How does a binder grip a row of strands where greasy side chains lie among charged and polar ones? It must cover the nonpolar surface without stranding groups that prefer water. Here a nanobody faces that problem on bacterial riboflavin synthase.

Target sequence: MDKIFTGVVQGTALILKIEENNDHLIHIVQFPEELLTGLAIGDSVSYNGCCLTVAAIDNSHVGFYLFTDTLLKTALGRLAAGDKVNIERVAA

Starting nanobody: EVQLVESGGGLVQAGGSLRLSCAASGSISGFFIMGWYRQAPGKQRVVVASIFIGDSTIYSNSVKGRFTISRDNAKNTVYLQMNSLKPEDTAVYYCWLFDRGDNDYWGQGTQVTVSS

Co-folded model of the target and the binder:
């Protein structure tokens, strides 16, 4: 018996831009429409299996901060602009 | 398209302050992210402060607590308030804007020199 099933929304998104310094990366990512519905700043998404927090949204553009303690030990640090990433989120 | 002019650089003693301005030739309300980069002699250009369209900000650890990025959409200007300056902050500072059409815009740079 399911009380509420808030389906998992998943898809791929395109990295448009990466900004880097010694301490963090900023990823600017283009989300498809189905991943944007109900998405808000502060939400968590799975980003190639890593939990990231949405820092900004405008139209189809979504911004993320990626900090150094995550980057160089995961696949996220090898990503580049033009790469696609897997996104999963809970739609509620 | 959009042209950026930085100002406010100069020579300052360690512990001093400067405020950089980046005046845009058009509206900045449509830019997804704006930021300040710096390039020290012989080093790569790196971002030190960024502000998203929704006013979320992030700073490199080397400037956090000393620098503040802000914007004034009515004046089409992005600012960097730099306090407690150190000789290590000596660099050319560049304003950078990224729009929703995925275009980058860069200023020509303004020199900041912090003497010990």

All structures, contacts and outcomes below are computed, and none is an experimental measurement. Numbering runs sequentially along each chain rather than following an antibody scheme. Each round mutates the parent, meaning the best nanobody so far, and is judged against it.

## Round 1: F32H

Does predicted binding go down after F32H in CDR1?

Result: Yes, sharply. The parent's Phe32 rests on target Ile28, Ala56, Ile57, Asp58, His61, Val62 and Gly63, whereas the mutant has no reliable pose. Histidine is smaller and more polar, and probably covers this largely nonpolar patch poorly.

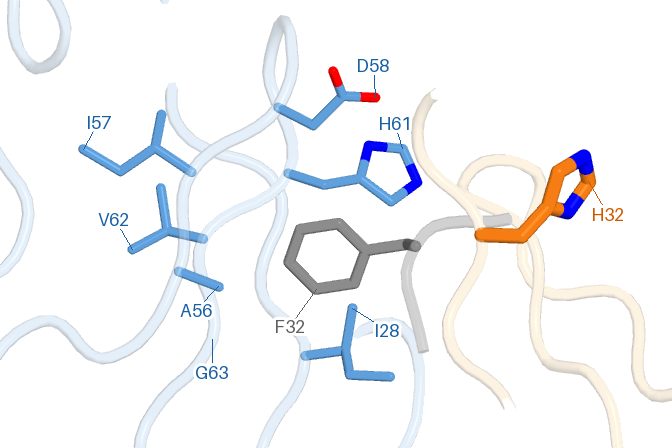
F32H overlaid on the parent's pose near target Ile28, Ala56 and His61, with the old side chain gray, the new one orange and target residues blue. Here and below, any dashes link polar atoms that lie close in one sampled model; the text counts only contacts that most of the models share.

## Round 2: I53K

Would swapping the parent for the CDR2 mutant I53K improve predicted binding?

Result: No, it is a setback. Lys53 keeps isoleucine's contact with target Asp58 and adds a salt bridge. However, binder Phe52 loses target Ala55, and binder Asp104 approaches the like-charged target Glu19. The new ion pair may not repay these shifts.

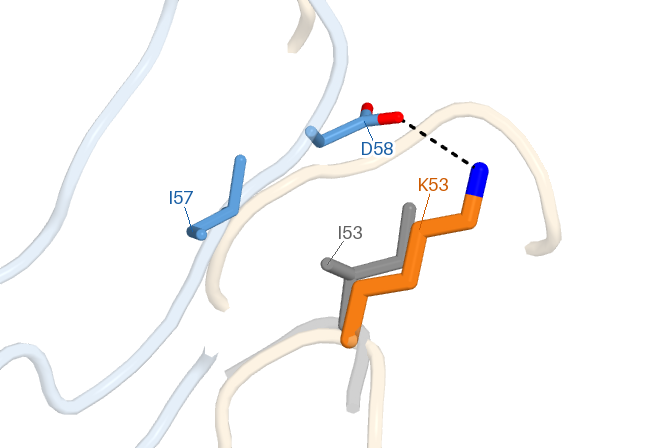
I53K beside target Ile57 and Asp58.

## Round 3: S56V

Is the nanobody expected to bind better or worse after S56V in CDR2?

Result: Better, and Val56 is carried forward. Ser56 hydrogen-bonds to target Tyr65, while valine only grazes Tyr65 and Ala55. Binder Phe52 also loses Tyr65, and binder Asn61 loses a hydrogen bond to target Asp23. A nonpolar group may suit this spot, but the contacts do not explain the gain.

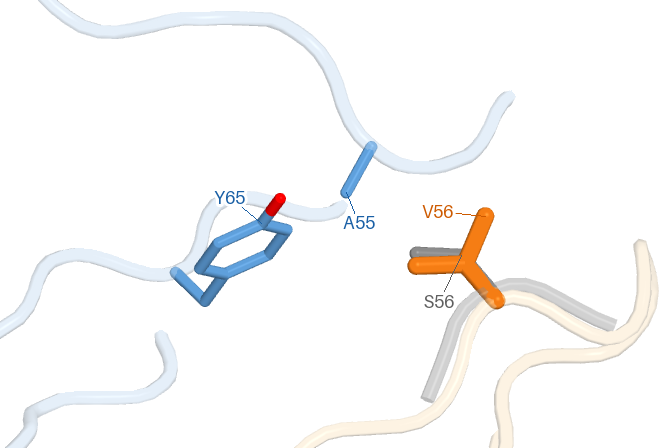
S56V with target Ala55 and Tyr65.

## Round 4: D102E

What happens to modelled binding with D102E in CDR3?

Result: It is roughly unchanged, so Asp102 stays. The longer glutamate keeps the charge and the contact with target Leu16, and packs against target His61 in place of hydrogen-bonding to it. That bond appears dispensable.

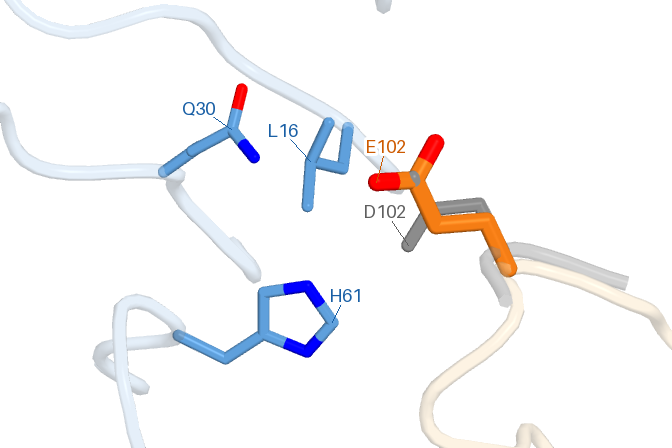
D102E among target Leu16, Gln30 and His61.

## Round 5: G30R

Is G30R in CDR1 worth keeping for binding?

Result: Yes, predicted binding improves, and Arg30 joins the parent. Neither residue touches the target consistently, so the contacts offer no explanation. A stiffer loop or attraction to the acidic target is possible.

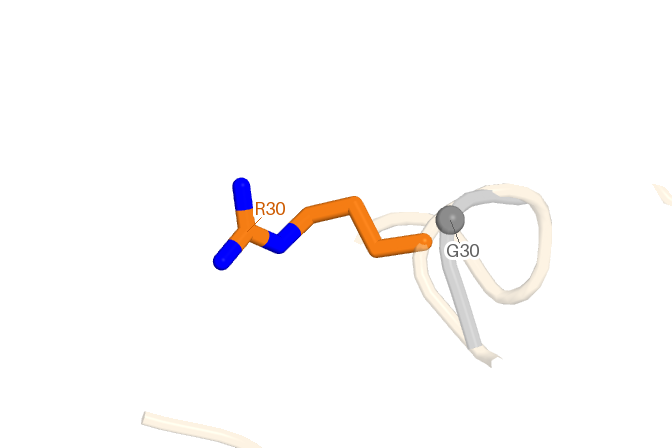
G30R, with no target residue near enough to draw.

## Round 6: F32N, Y59L, D102H

Do F32N, Y59L in CDR2 and D102H together lower predicted binding?

Result: Yes, greatly, leaving no dependable pose. In the parent, Phe32 covers its patch, Tyr59 brushes target His24 and Phe67, and Asp102 meets target Leu16 and His61. Round 1 makes the loss of Phe32 a suspect, but the mutations cannot be separated.

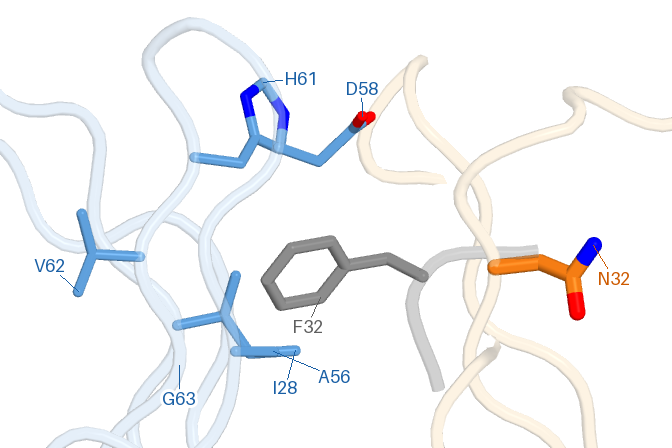
F32N overlaid on the parent's pose near target Ile28, Ala56 and His61.

## Round 7: I53K

Would I53K improve predicted binding in the parent that now carries Val56 and Arg30?

Result: No, it is a large setback. Ile53 lightly touches target Ala56 and Asp58, while the lysine mutant cannot be placed with confidence. Such slight contacts hardly explain so steep a fall.

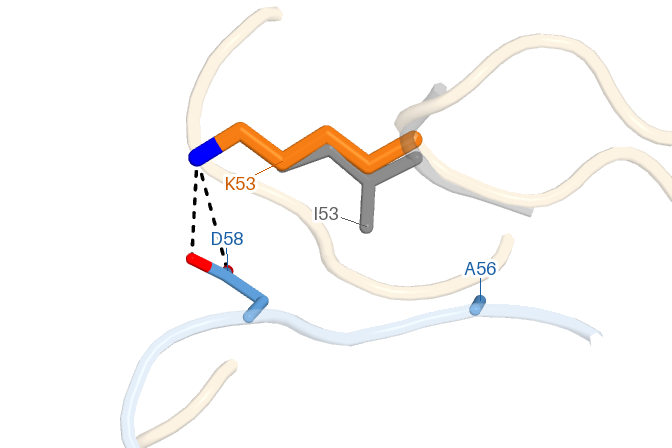
I53K near target Ala56 and Asp58.

## Round 8: F32H, S50P, D104E

Is modelled binding better or worse with F32H, S50P in CDR2 and D104E in CDR3?

Result: Much worse, with no trustworthy pose. The parent's Ser50 grazes target Ile26, and its Asp104 forms a salt bridge with target Lys17. Proline might distort the backbone, but F32H is already damaging alone, so little can be learned about the others.

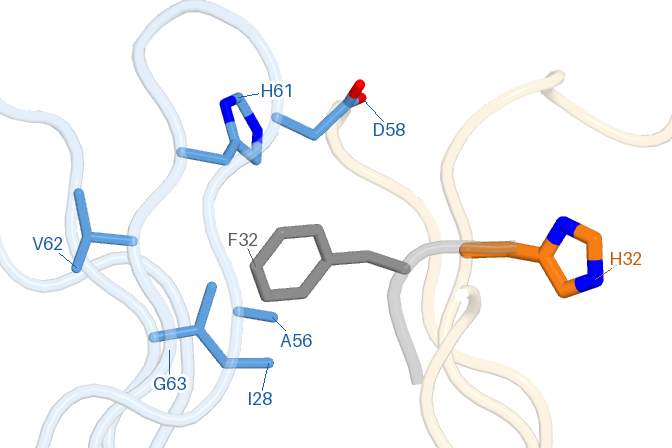
F32H overlaid on the parent's pose beside target Ile28, Val62 and Gly63.

## Round 9: Y59L, W96M, D102G

What happens to predicted binding with Y59L plus the CDR3 mutations W96M and D102G?

Result: It gets far weaker. Leu59 still brushes target His24 but loses Phe67. Met96 lies against target Lys17, whereas Trp96 lies against Glu19, and Gly102 gives up target Leu16 and His61. Glu19 also switches its hydrogen bond from binder Tyr37 to Ser50. Shrinking these side chains may loosen the fit, though none is isolated.

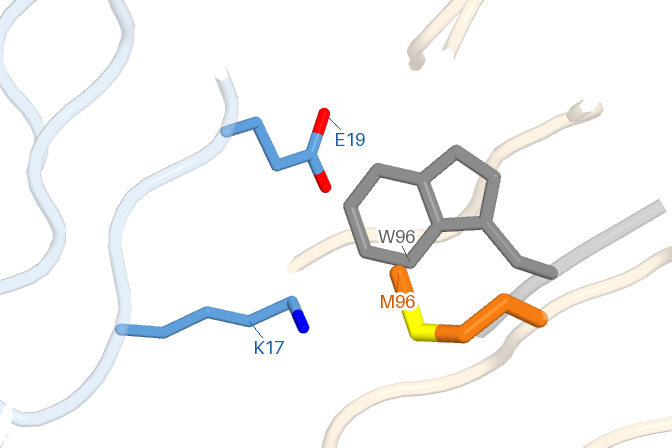
W96M with target Lys17 and Glu19.

## Round 10: F98Y

Would F98Y in CDR3 be worth adopting?

Result: No, predicted binding declines steeply. Both rings pack against target Lys17 and Ile28. Binder Arg100 gains contact with target His61, but packing is lost between binder Ile58 and target Ile26, Arg100 and target Asp58, and Asp102 and target Leu16. The added hydroxyl may crowd a snug site and shift the nanobody.

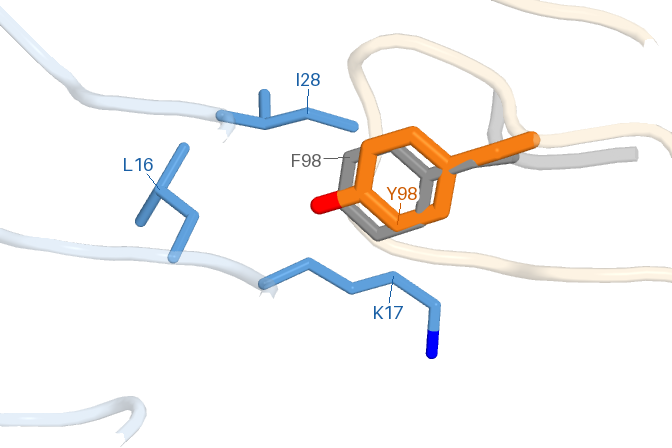
F98Y among target Leu16, Lys17 and Ile28.

## Round 11: R100T

Does R100T in CDR3 reduce predicted binding?

Result: Yes, by a wide margin. Thr100 still touches target Asp58 and gains packing and a backbone hydrogen bond with target His61, but arginine's salt bridge to Asp58 is gone. In this parent, the new contacts apparently cannot replace it.

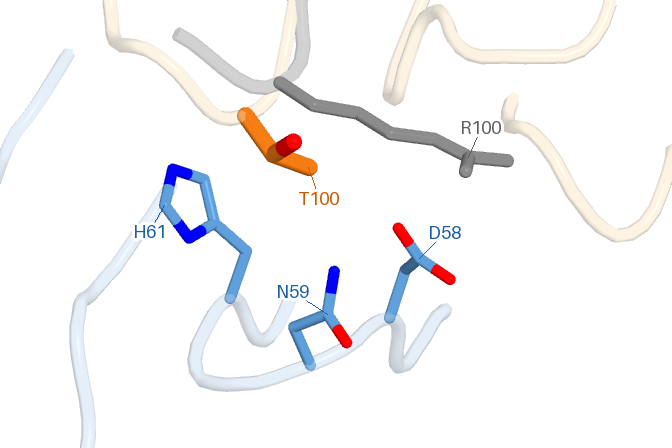
R100T near target Asp58, Asn59 and His61.

## Round 12: F32P, F52M, D102S

Would a variant with F32P, F52M in CDR2 and D102S improve on the parent?

Result: No, predicted binding is far poorer and the pose uncertain. The parent's Phe52 covers target Ile26, Ala55, Ala56 and Gly63, adjoining the patch under Phe32. Removing both rings plausibly strips the nonpolar core, although Asp102 changes too.

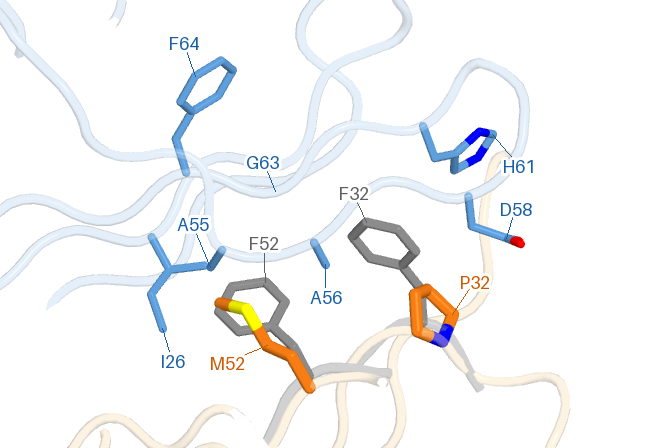
F32P and F52M overlaid on the parent's pose near target Ile26, Ala56 and Gly63.

## Round 13: I58G

Should the nanobody bind better or worse after I58G in CDR2?

Result: Neither; the prediction is similar, and the parent stays. Ile58 packs against target His24, Ile26, Tyr65 and Phe67. Glycine trades this for a backbone hydrogen bond to Tyr65, which also gains hydrogen bonds from binder Ser50 and packing from Phe52. These seem to offset the lost side chain.

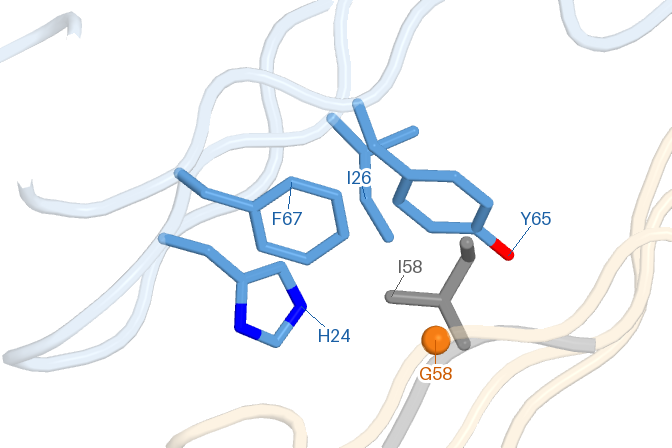
I58G with target His24, Ile26, Tyr65 and Phe67.

## Round 14: G54Q, I58G, R100T

What happens to predicted binding when G54Q in CDR2 accompanies I58G and R100T?

Result: It improves, and all three are carried forward. Where Gly54 makes no lasting contact, glutamine reaches target Ile41 and hydrogen-bonds to the backbone of target Ile57. Gly58 and Ser50 again bond to target Tyr65, and Thr100 to His61. Since I58G alone is neutral and R100T alone harmful, Gln54 is a plausible contributor, but it is never tested alone.

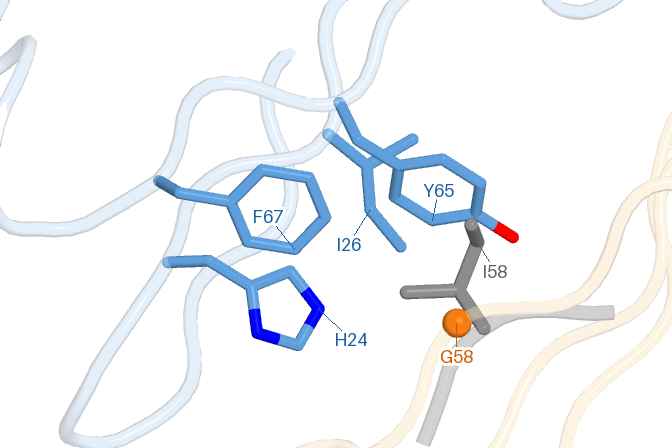
I58G in the triple mutant, with target His24, Ile26, Tyr65 and Phe67.

## Round 15: I53F

Is I53F worth keeping for binding?

Result: No, modelled binding declines. Ile53 packs against target Asp58, whereas phenylalanine finds no stable partner, and a new salt bridge from binder Arg30 to Asp58 does not compensate. Given the lysine results, this position may prefer a compact, branched side chain.

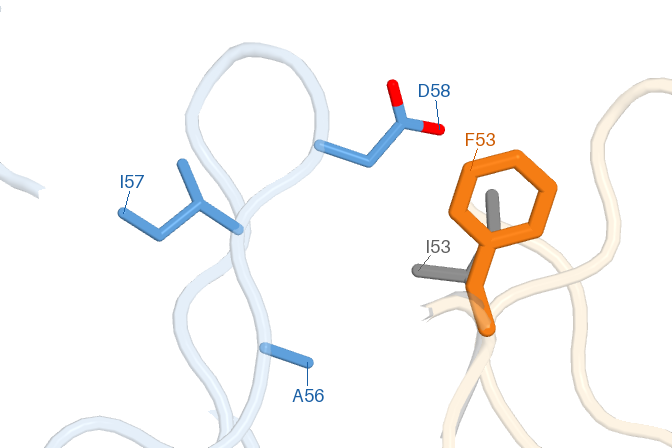
I53F near target Ala56, Ile57 and Asp58.

## Round 16: I53K, G58N, F98Y

Does predicted binding drop with I53K, G58N and F98Y together?

Result: Yes, it drops. Lys53 forms a salt bridge with target Asp58, and Tyr98 retains target Lys17 and Ile28. Asn58 packs against target Tyr65 and Phe67, but the backbone hydrogen bonds to Tyr65 from binder positions 50 and 58 disappear. I53K and F98Y each hurt earlier parents, so Asn58 cannot be judged separately.

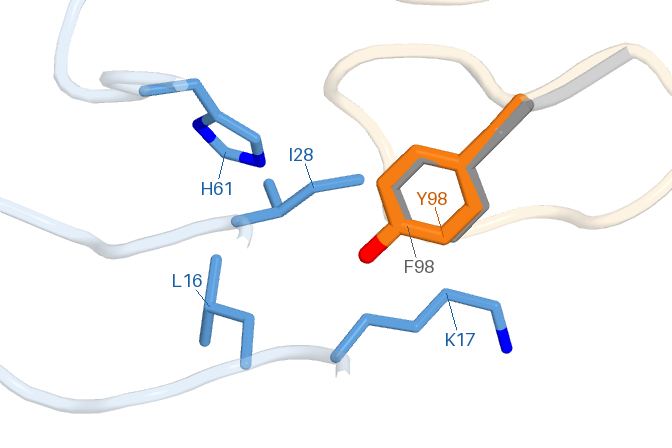
F98Y in the triple mutant, with target Leu16, Lys17, Ile28 and His61.

## What this target asks of a binder

The best design comes from round 14 and carries G30R, G54Q, S56V, I58G and R100T. It has a confidently modelled interface and is predicted to bind far better than the starting nanobody.

Final nanobody: EVQLVESGGGLVQAGGSLRLSCAASGSISRFFIMGWYRQAPGKQRVVVASIFIQDVTGYSNSVKGRFTISRDNAKNTVYLQMNSLKPEDTAVYYCWLFDTGDNDYWGQGTQVTVSS

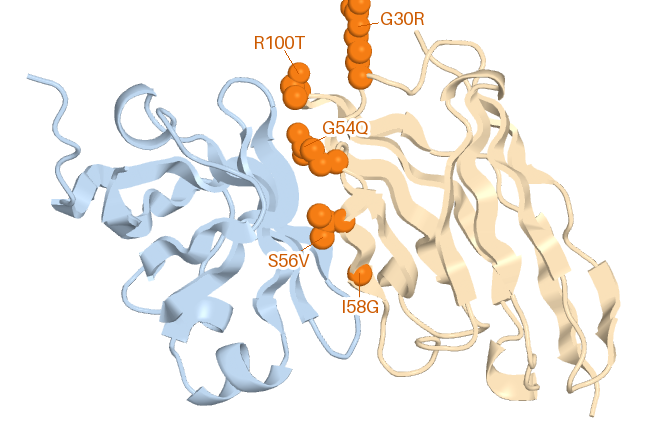
The final complex, with the target pale blue, the binder pale orange and side chains that differ from the start as orange spheres.

The predictions favor an aromatic core: binder Phe32 on the patch around target Ile28 and Gly63, Phe98 against target Lys17 and Ile28, and probably Phe52 over target Ile26 and Ala55. Binder Trp96 and Asp104 also meet target Lys17, though neither is tested alone.

Around that core, they favor isoleucine at binder position 53, valine at 56 and arginine at 30, with either acid tolerated at 102. Gln54, Gly58 and Thr100 are favored as a set, hydrogen-bonding to target Ile57, Tyr65 and His61 respectively.

They argue against polar replacements for binder Phe32, a hydroxyl on Phe98, lysine or phenylalanine at 53, and R100T on its own. An extra salt bridge to target Asp58 is no guarantee of better predicted binding.